# Mutating a minibinder against an ATP-dependent zinc protease domain-containing protein

The target is an ATP-dependent zinc protease domain-containing protein.

Target sequence: MFKKKTAGLVEPITLINGKNQITVLGKFDTGAQRTSIDKTLFEKLKLKSIGEVEVKNIHGTSKRPLAELVLIIKGKRLAARVNVADRSLRKFKVLIGRSTIFNNFIVDITKSHNSPLVGDLNESLRNWGKR

Starting binder: MRAKLERFHKLAKLAAYGGIDASDEMFSIANEVLDSGEVPFDLLDVIYKLLRHFGGNPERARQFKERLDAAARQ

The two are predicted to dock like this:
């Protein structure tokens, strides 16, 4: 019924909770099961925890709050359940995992622009400065 | 004018990666740059796209686009 959209590795992600809305760049990660957002976005969006999930990584086990919100990605409006993580040391505050990718997106790695839009500005400034 | 564009780039990074509200200053710089007439339209179009996604004010982004399109028609 619904056609899958093609997404690059980095896309603008709009996060919505009622009247609260933020748009940031997010990274698609087929190696992650669940979509995650940084704790600062959880706070700014005034999201509520609906539970917790344990997440294991190379540094041990942590408990992460779960939250529900609406995502808009490439024009597609999605209800999503996400975990809340401390991504302060990560380039992207939103990581789009398989739970959001499944049935919604095809990830095209040939569109692997690390800094879409922001990188375009930097390149344009550099080119303009050469004149 | 280049210093203002470099400042806009820094603000755009804060908004796009950090979700930081830099709307007022982003639009202030963008409008000044457009009004100057010194900046190529392809660069102004990139500025518009950043405002549209990360500027935090869709109406002001739409207004900026209208002014940019009008300037391009001259």
């Amino acid at each position: 019924m619904f056609k899958k959209k093609t997404a690059g590795l980095v896309e603008p992600i709009t996060l919505i909770n009622g009247k609260n809305q933020i748009t940031v760049l997010g990274k698609f990660d087929t190696g992650a099961q669940r979509t995650s957002i940084d704790k600062t976005l959880f706070e700014k969006l005034k999201l509520k925890s609906i539970g917790e999930v344990e997440v294991k990584n190379i540094h041990g086990t942590s408990k992460r709050p779960l939250a529900e919100l609406v995502l808009i990605i490439k024009g597609k409006r999605l209800a999503a359940r996400v975990n809340v993580a401390d991504r302060s040391l990560r380039k992207f505050k939103v990581l789009i995992g398989r739970s959001t990718i499944f049935n919604n997106f095809i990830v095209d790695i040939t569109k692997s622009h690390n800094s879409p839009l922001v990188g375009d500005l930097n390149e344009s400034l550099r080119n303009w400065g050469k004149r | 004018m280049r210093a203002k564009l470099e400042r806009f780039h820094k603000l755009a990074k804060l908004a796009a990666y950090g979700g930081i509200d830099a709307s007022d200053e982003m639009f202030s710089i963008a409008n000044e740059v457009l009004d100057s007439g010194e900046v190529p339209f392809d660069l102004l179009d990139v500025i518009y796209k950043l405002l549209r996604h990360f500027g935090g004010n869709p109406e002001r982004a739409r207004q900026f686009k209208e002014r940019l399109d009008a300037a391009a028609r001259q």

All structures and binding effects here are predicted by computer rather than measured in a laboratory.

## 1. What do Glu38Met and Lys49Tyr do?

The binder's loop residue Glu38 grazes target Trp128, and its Lys49, in helix 3, grazes target Leu117. The mutant scores below the starting design and is dropped. Met38 gains a backbone hydrogen bond to Trp128 and Tyr49 meets target Pro116, but contacts lost from helix 1 to target Ser115 and Val118 may outweigh the gains.

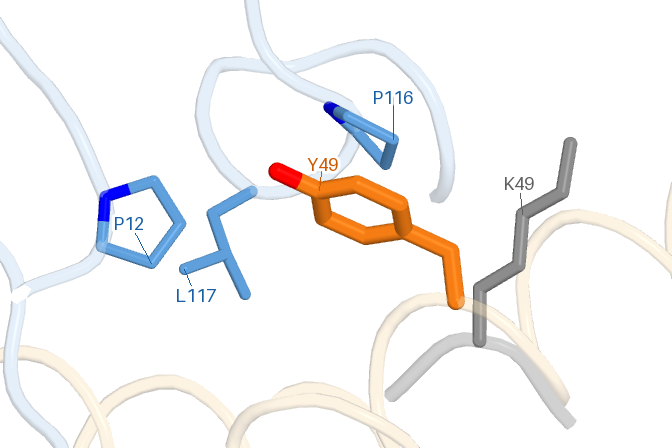
Lys49Tyr, with the old side chain gray, the new one orange, and target Pro12, Pro116 and Leu117 blue. The close-ups each come from a single predicted structure, whose polar contacts are dashed; the discussion ignores those that don't recur across predictions.

## 2. How do Ala12Gln and Leu43Glu fare?

Binder Ala12, in helix 1, brushes target Val118, while Leu43, in helix 3, rests against target Ser124, Leu125 and Trp128. Predicted affinity is far lower, so neither mutation stays. No reliable bound arrangement emerges, perhaps because glutamate brings charge to a largely hydrophobic patch.

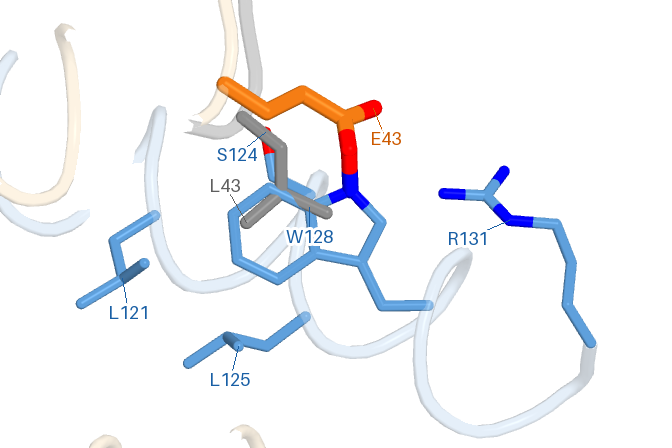
Leu43Glu beside target Ser124, Leu125 and Trp128.

## 3. What about Ala16Tyr with Pro40Glu?

Ala16, in binder helix 1, lies against target Leu25, their backbones hydrogen-bonded. The binder's loop residue Pro40 touches target Trp128. The pair is predicted to diminish binding greatly and is discarded. The binder's placement becomes uncertain, and either tyrosine's bulk or glutamate's charge could be responsible.

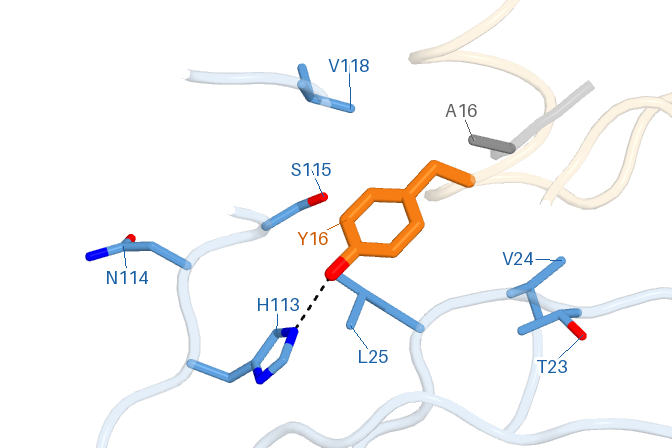
Ala16Tyr near target Val24, Leu25 and Val118.

## 4. What does Leu50Val change?

Binder Leu50, in helix 3, contacts target Leu117, Val118 and Leu121. Predicted affinity increases, making this the best design so far. Val50 keeps Leu117 and Leu121, while both it and binder Tyr17 lose Val118. A smaller hydrophobic side chain may fit more comfortably, though the contacts alone do not explain the gain.

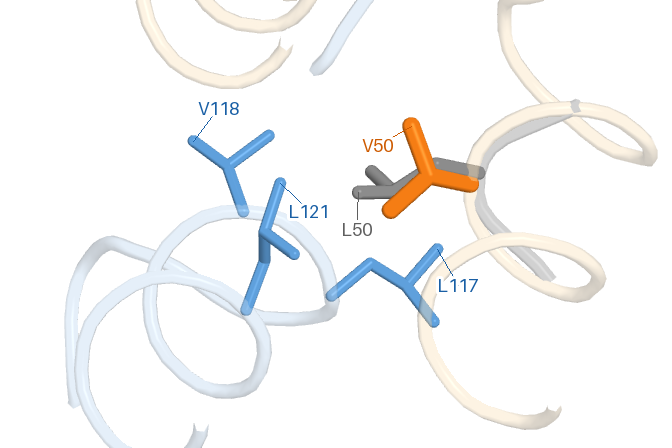
Leu50Val facing target Leu117, Val118 and Leu121.

## 5. What follows from Ala16Phe and Ile20Val?

Binder Ala16 sits against target Leu25, and Ile20, in a binder loop, skims target Lys44. The mutant scores far below the best design so far. Phe16 keeps Leu25 and reaches target Val118 and Leu121, but hydrogen bonds from binder Tyr17 to target Ser115 and binder Gly19 to Lys44 disappear. The ring may displace its neighbours.

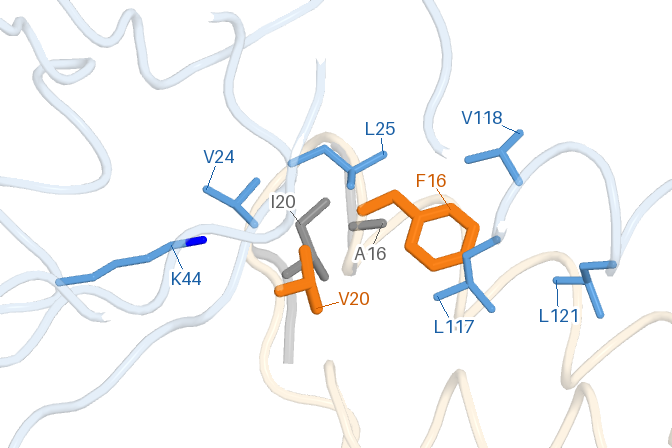
Ala16Phe and Ile20Val with target Leu25, Lys44, Val118 and Leu121.

## 6. How do Val46Ile and His53Val compare?

In binder helix 3, Val46 contacts target Asp120 and Leu121, and His53 contacts target Pro12 and Leu117. Predicted affinity is higher, and both mutations join Val50. Each position keeps its partners, although binder Leu43 loses target Leu125. More hydrophobic side chains may suit this surface, but neither mutation can be credited alone.

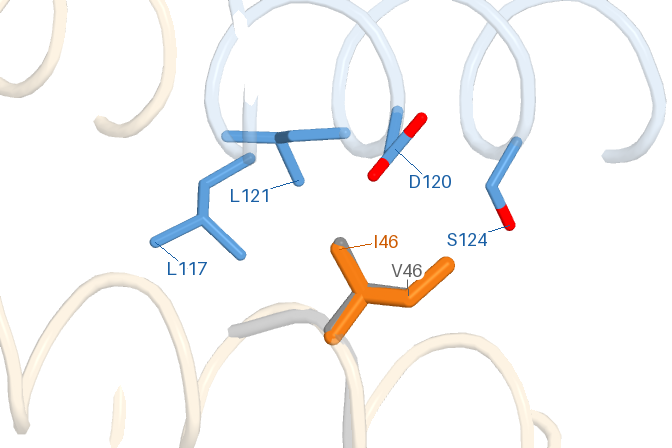
Val46Ile beside target Asp120 and Leu121.

## 7. What happens with Leu43Glu and Phe54Val?

Binder Leu43 leans on target Trp128, while Phe54, also in helix 3, spans target Pro12, Thr23, Val24, Leu25, Leu117 and Val118. Predicted affinity decreases sharply. The complex cannot be modelled confidently, plausibly because two hydrophobic anchors are disturbed at once.

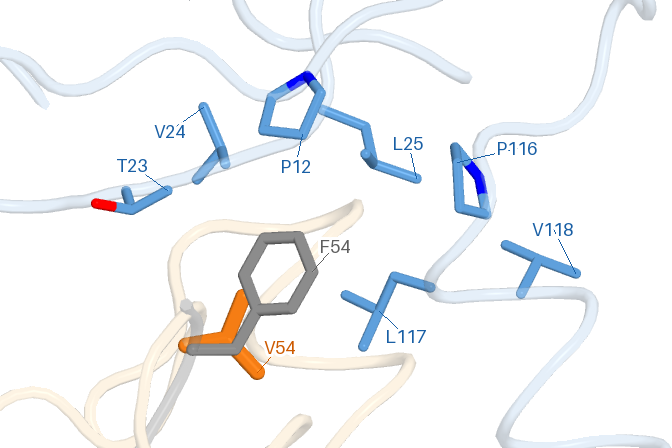
Phe54Val among target Pro12, Thr23, Val24, Leu25 and Leu117.

## 8. What is the effect of Ile20Tyr?

Binder Ile20 has only glancing contact with target Lys44. The mutant scores about level with the best design so far and is not kept. Tyrosine also just skims Lys44, suggesting that this side chain contributes little.

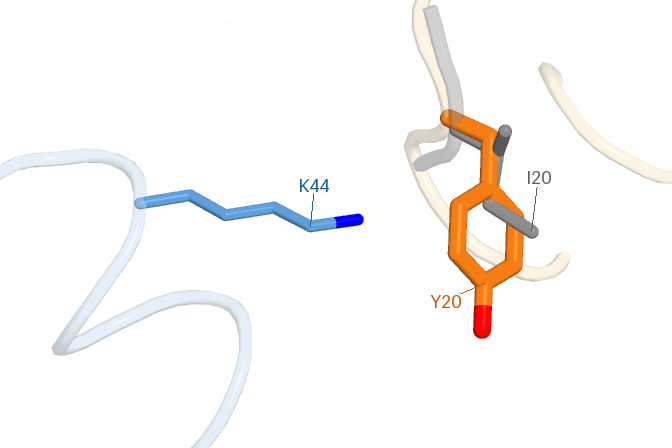
Ile20Tyr near target Lys44.

## 9. And Ile20Val with Asp45Glu?

Binder Ile20 grazes target Lys44, and Asp45, in helix 3, has no lasting target contact. Predicted affinity is essentially unchanged, and neither mutation is retained. The contacts stay as they were. Valine's apparent harmlessness here points to Ala16Phe as the likelier problem in mutant 5.

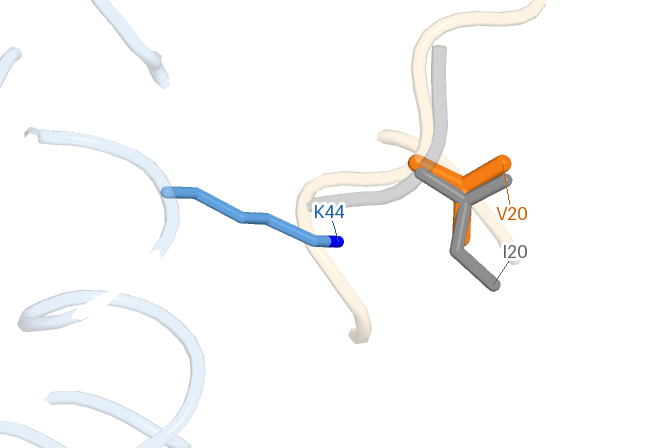
Ile20Val near target Lys44.

## 10. Where do Glu6Leu and Ala16Tyr lead?

In binder helix 1, Glu6 brushes target Leu125, and Ala16 hydrogen-bonds to target Leu25 through the backbone. This mutant scores far below the best design so far and has no dependable placement. Crowding at position 16 would fit all three aromatic replacements, although each comes with a second mutation.

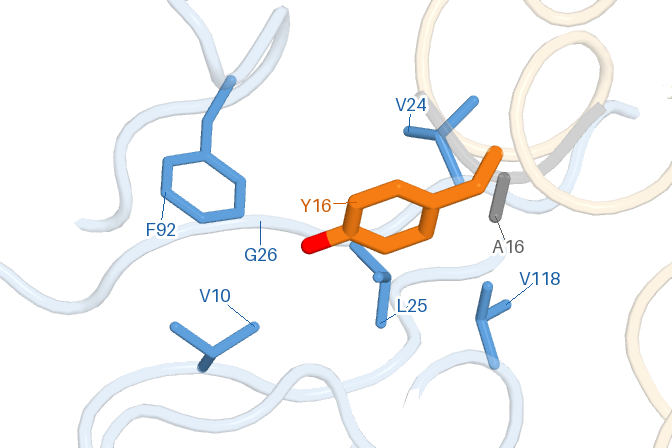
Ala16Tyr laid onto the earlier design's pose, near target Val24, Leu25, Phe92 and Val118.

## 11. What does Phe54Trp do?

Binder Phe54 bridges target Pro12, the Thr23 to Leu25 strand, Leu117 and Val118. The swap is predicted to diminish binding greatly. Trp54 holds Pro12 and the strand but loses Leu117 and Val118. Elsewhere, binder Leu43 regains target Leu125, while binder Arg2 loses target Trp128. The larger ring seems unable to fit both sides of its site.

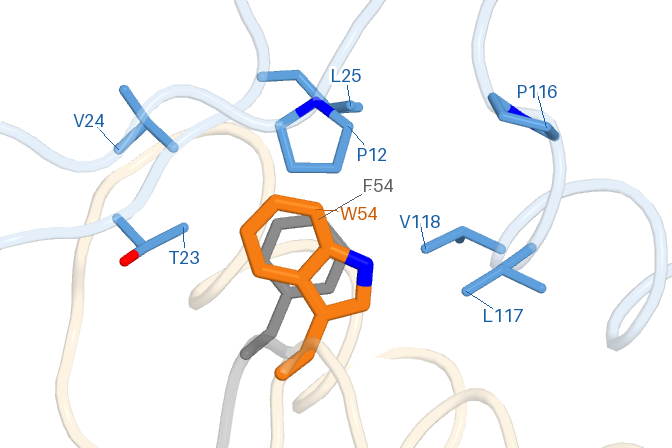
Phe54Trp with target Pro12, Val24, Leu25, Leu117 and Val118.

## 12. How do Asp24Glu and Ile46Ala fare?

Asp24, in binder helix 2, makes no steady contact with the target, whereas binder Ile46 touches target Asp120 and Leu121. Predicted affinity stays about the same, and the best design so far stands. Ala46 keeps only Leu121, but binder Leu43 regains target Leu125, which may compensate.

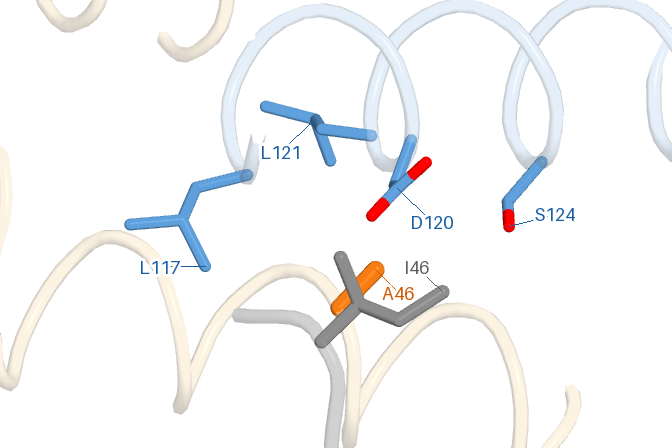
Ile46Ala beside target Asp120 and Leu121.

## 13. What comes of Gly18Glu and Ala72Lys?

Gly18, ending binder helix 1, lightly touches target Val24, Lys44 and Lys93. Ala72, in binder helix 4, has no regular target partner. The pair is predicted to boost binding and is carried forward. Glu18 forms a backbone hydrogen bond to Lys44, and binder Lys49 settles against target Leu117. Negative charge may suit the nearby target lysines, though Lys72 could also contribute.

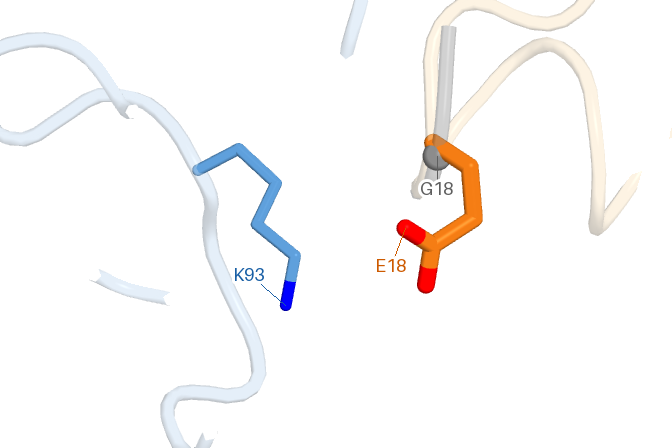
Gly18Glu near target Lys93.

## 14. What difference does Leu43Pro make?

Binder Leu43 rests on target Trp128. Predicted affinity is lower than for the best design so far. Pro43 merely skims target Leu121, Ser124, Leu125 and Trp128, and binder Arg2 loses its hydrogen bond to the Leu125 backbone. Proline probably lacks leucine's reach and may distort the helix.

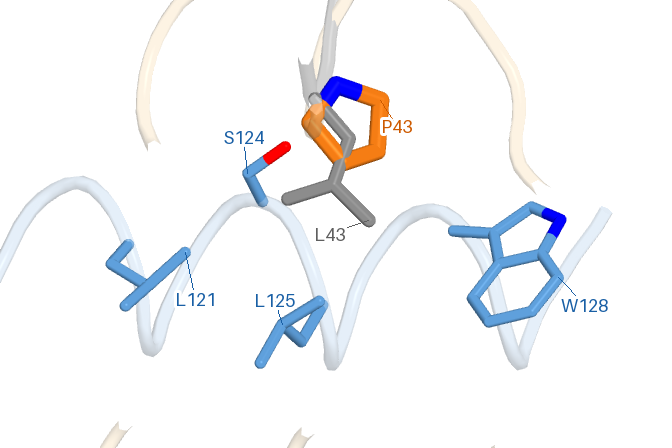
Leu43Pro facing target Leu121, Ser124, Leu125 and Trp128.

## 15. What about His9Asn with Ala15Ile?

In binder helix 1, His9 lies against target Leu121 and Asn122, and Ala15 grazes target Thr23 and Val24. Predicted affinity decreases steeply. Asn9 keeps Leu121 and trades packing against Asn122 for a hydrogen bond, while Ile15 still only grazes the strand. These modest changes do not explain the drop.

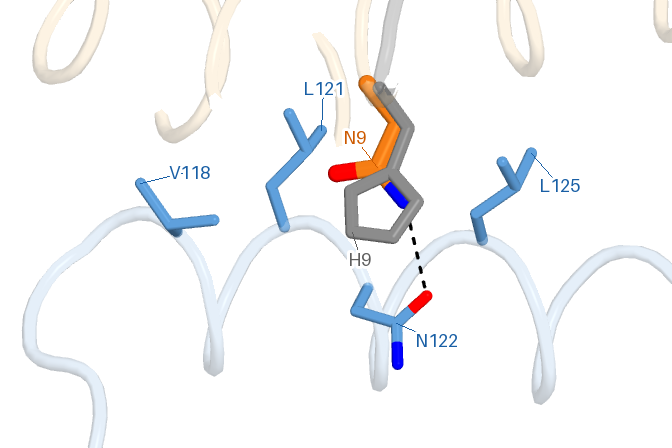
His9Asn beside target Leu121 and Asn122.

## 16. How do Ala15Glu and Val53Lys compare?

Binder Ala15 brushes target Thr23 and Val24, and binder Val53 contacts target Pro12 and Leu117. The mutant scores far below the best design so far. No trustworthy complex is predicted, possibly because one or both charges land on nonpolar surface.

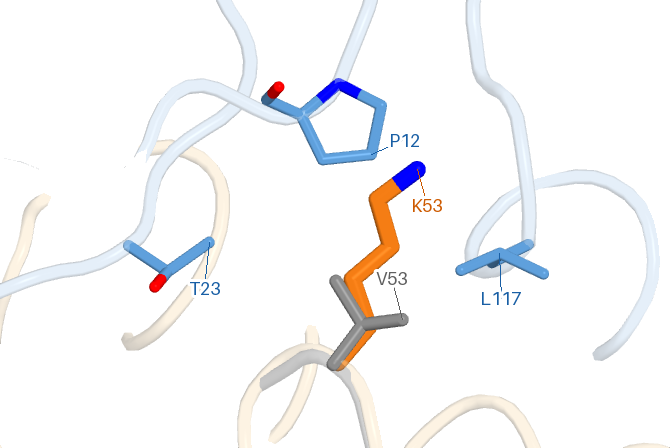
Val53Lys laid onto the earlier design's pose, near target Pro12, Thr23 and Leu117.

## What does this target want from a binder?

The best design overall carries Gly18Glu, Val46Ile, Leu50Val, His53Val and Ala72Lys. It scores far above the starting design, and its interface is confidently predicted.

Final binder: MRAKLERFHKLAKLAAYEGIDASDEMFSIANEVLDSGEVPFDLLDIIYKVLRVFGGNPERARQFKERLDAAKRQ

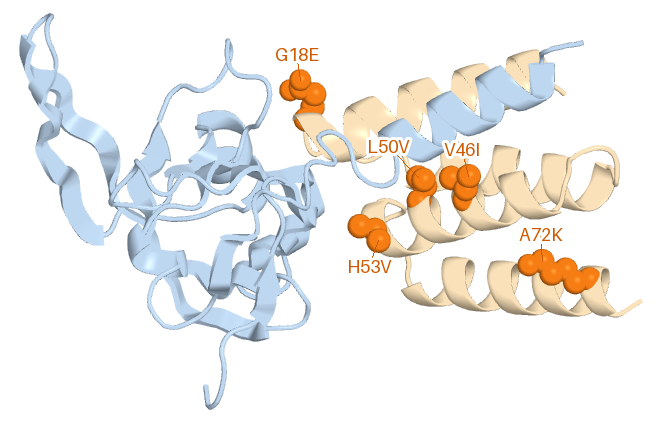
The final complex, with the target pale blue, the binder pale orange, and side chains that differ from the start as orange spheres.

The predictions favor a hydrophobic face on binder helix 3. Phe54 bridges the target's Thr23 to Leu25 strand and its Leu117 and Val118. Valines at 50 and, less certainly, 53 meet target Leu117, and Leu43 meets target Trp128. Binder position 46 appears more tolerant, as does loop position 20.

In binder helix 1, they favor small residues at 15 and 16, with Ala16 bonded to the target Leu25 backbone, and probably glutamate at 18 near the target's lysines. The best design also keeps Arg2 and Tyr17 hydrogen-bonded to target Leu125 and Ser115, and Leu5, Phe8 and His9 along the target helix bearing Leu121.

They argue against proline at binder position 43 and tryptophan at 54. On the weaker evidence of paired mutations, they also disfavor aromatic rings at 16, valine at 54, and charges at 15, 43 or 53.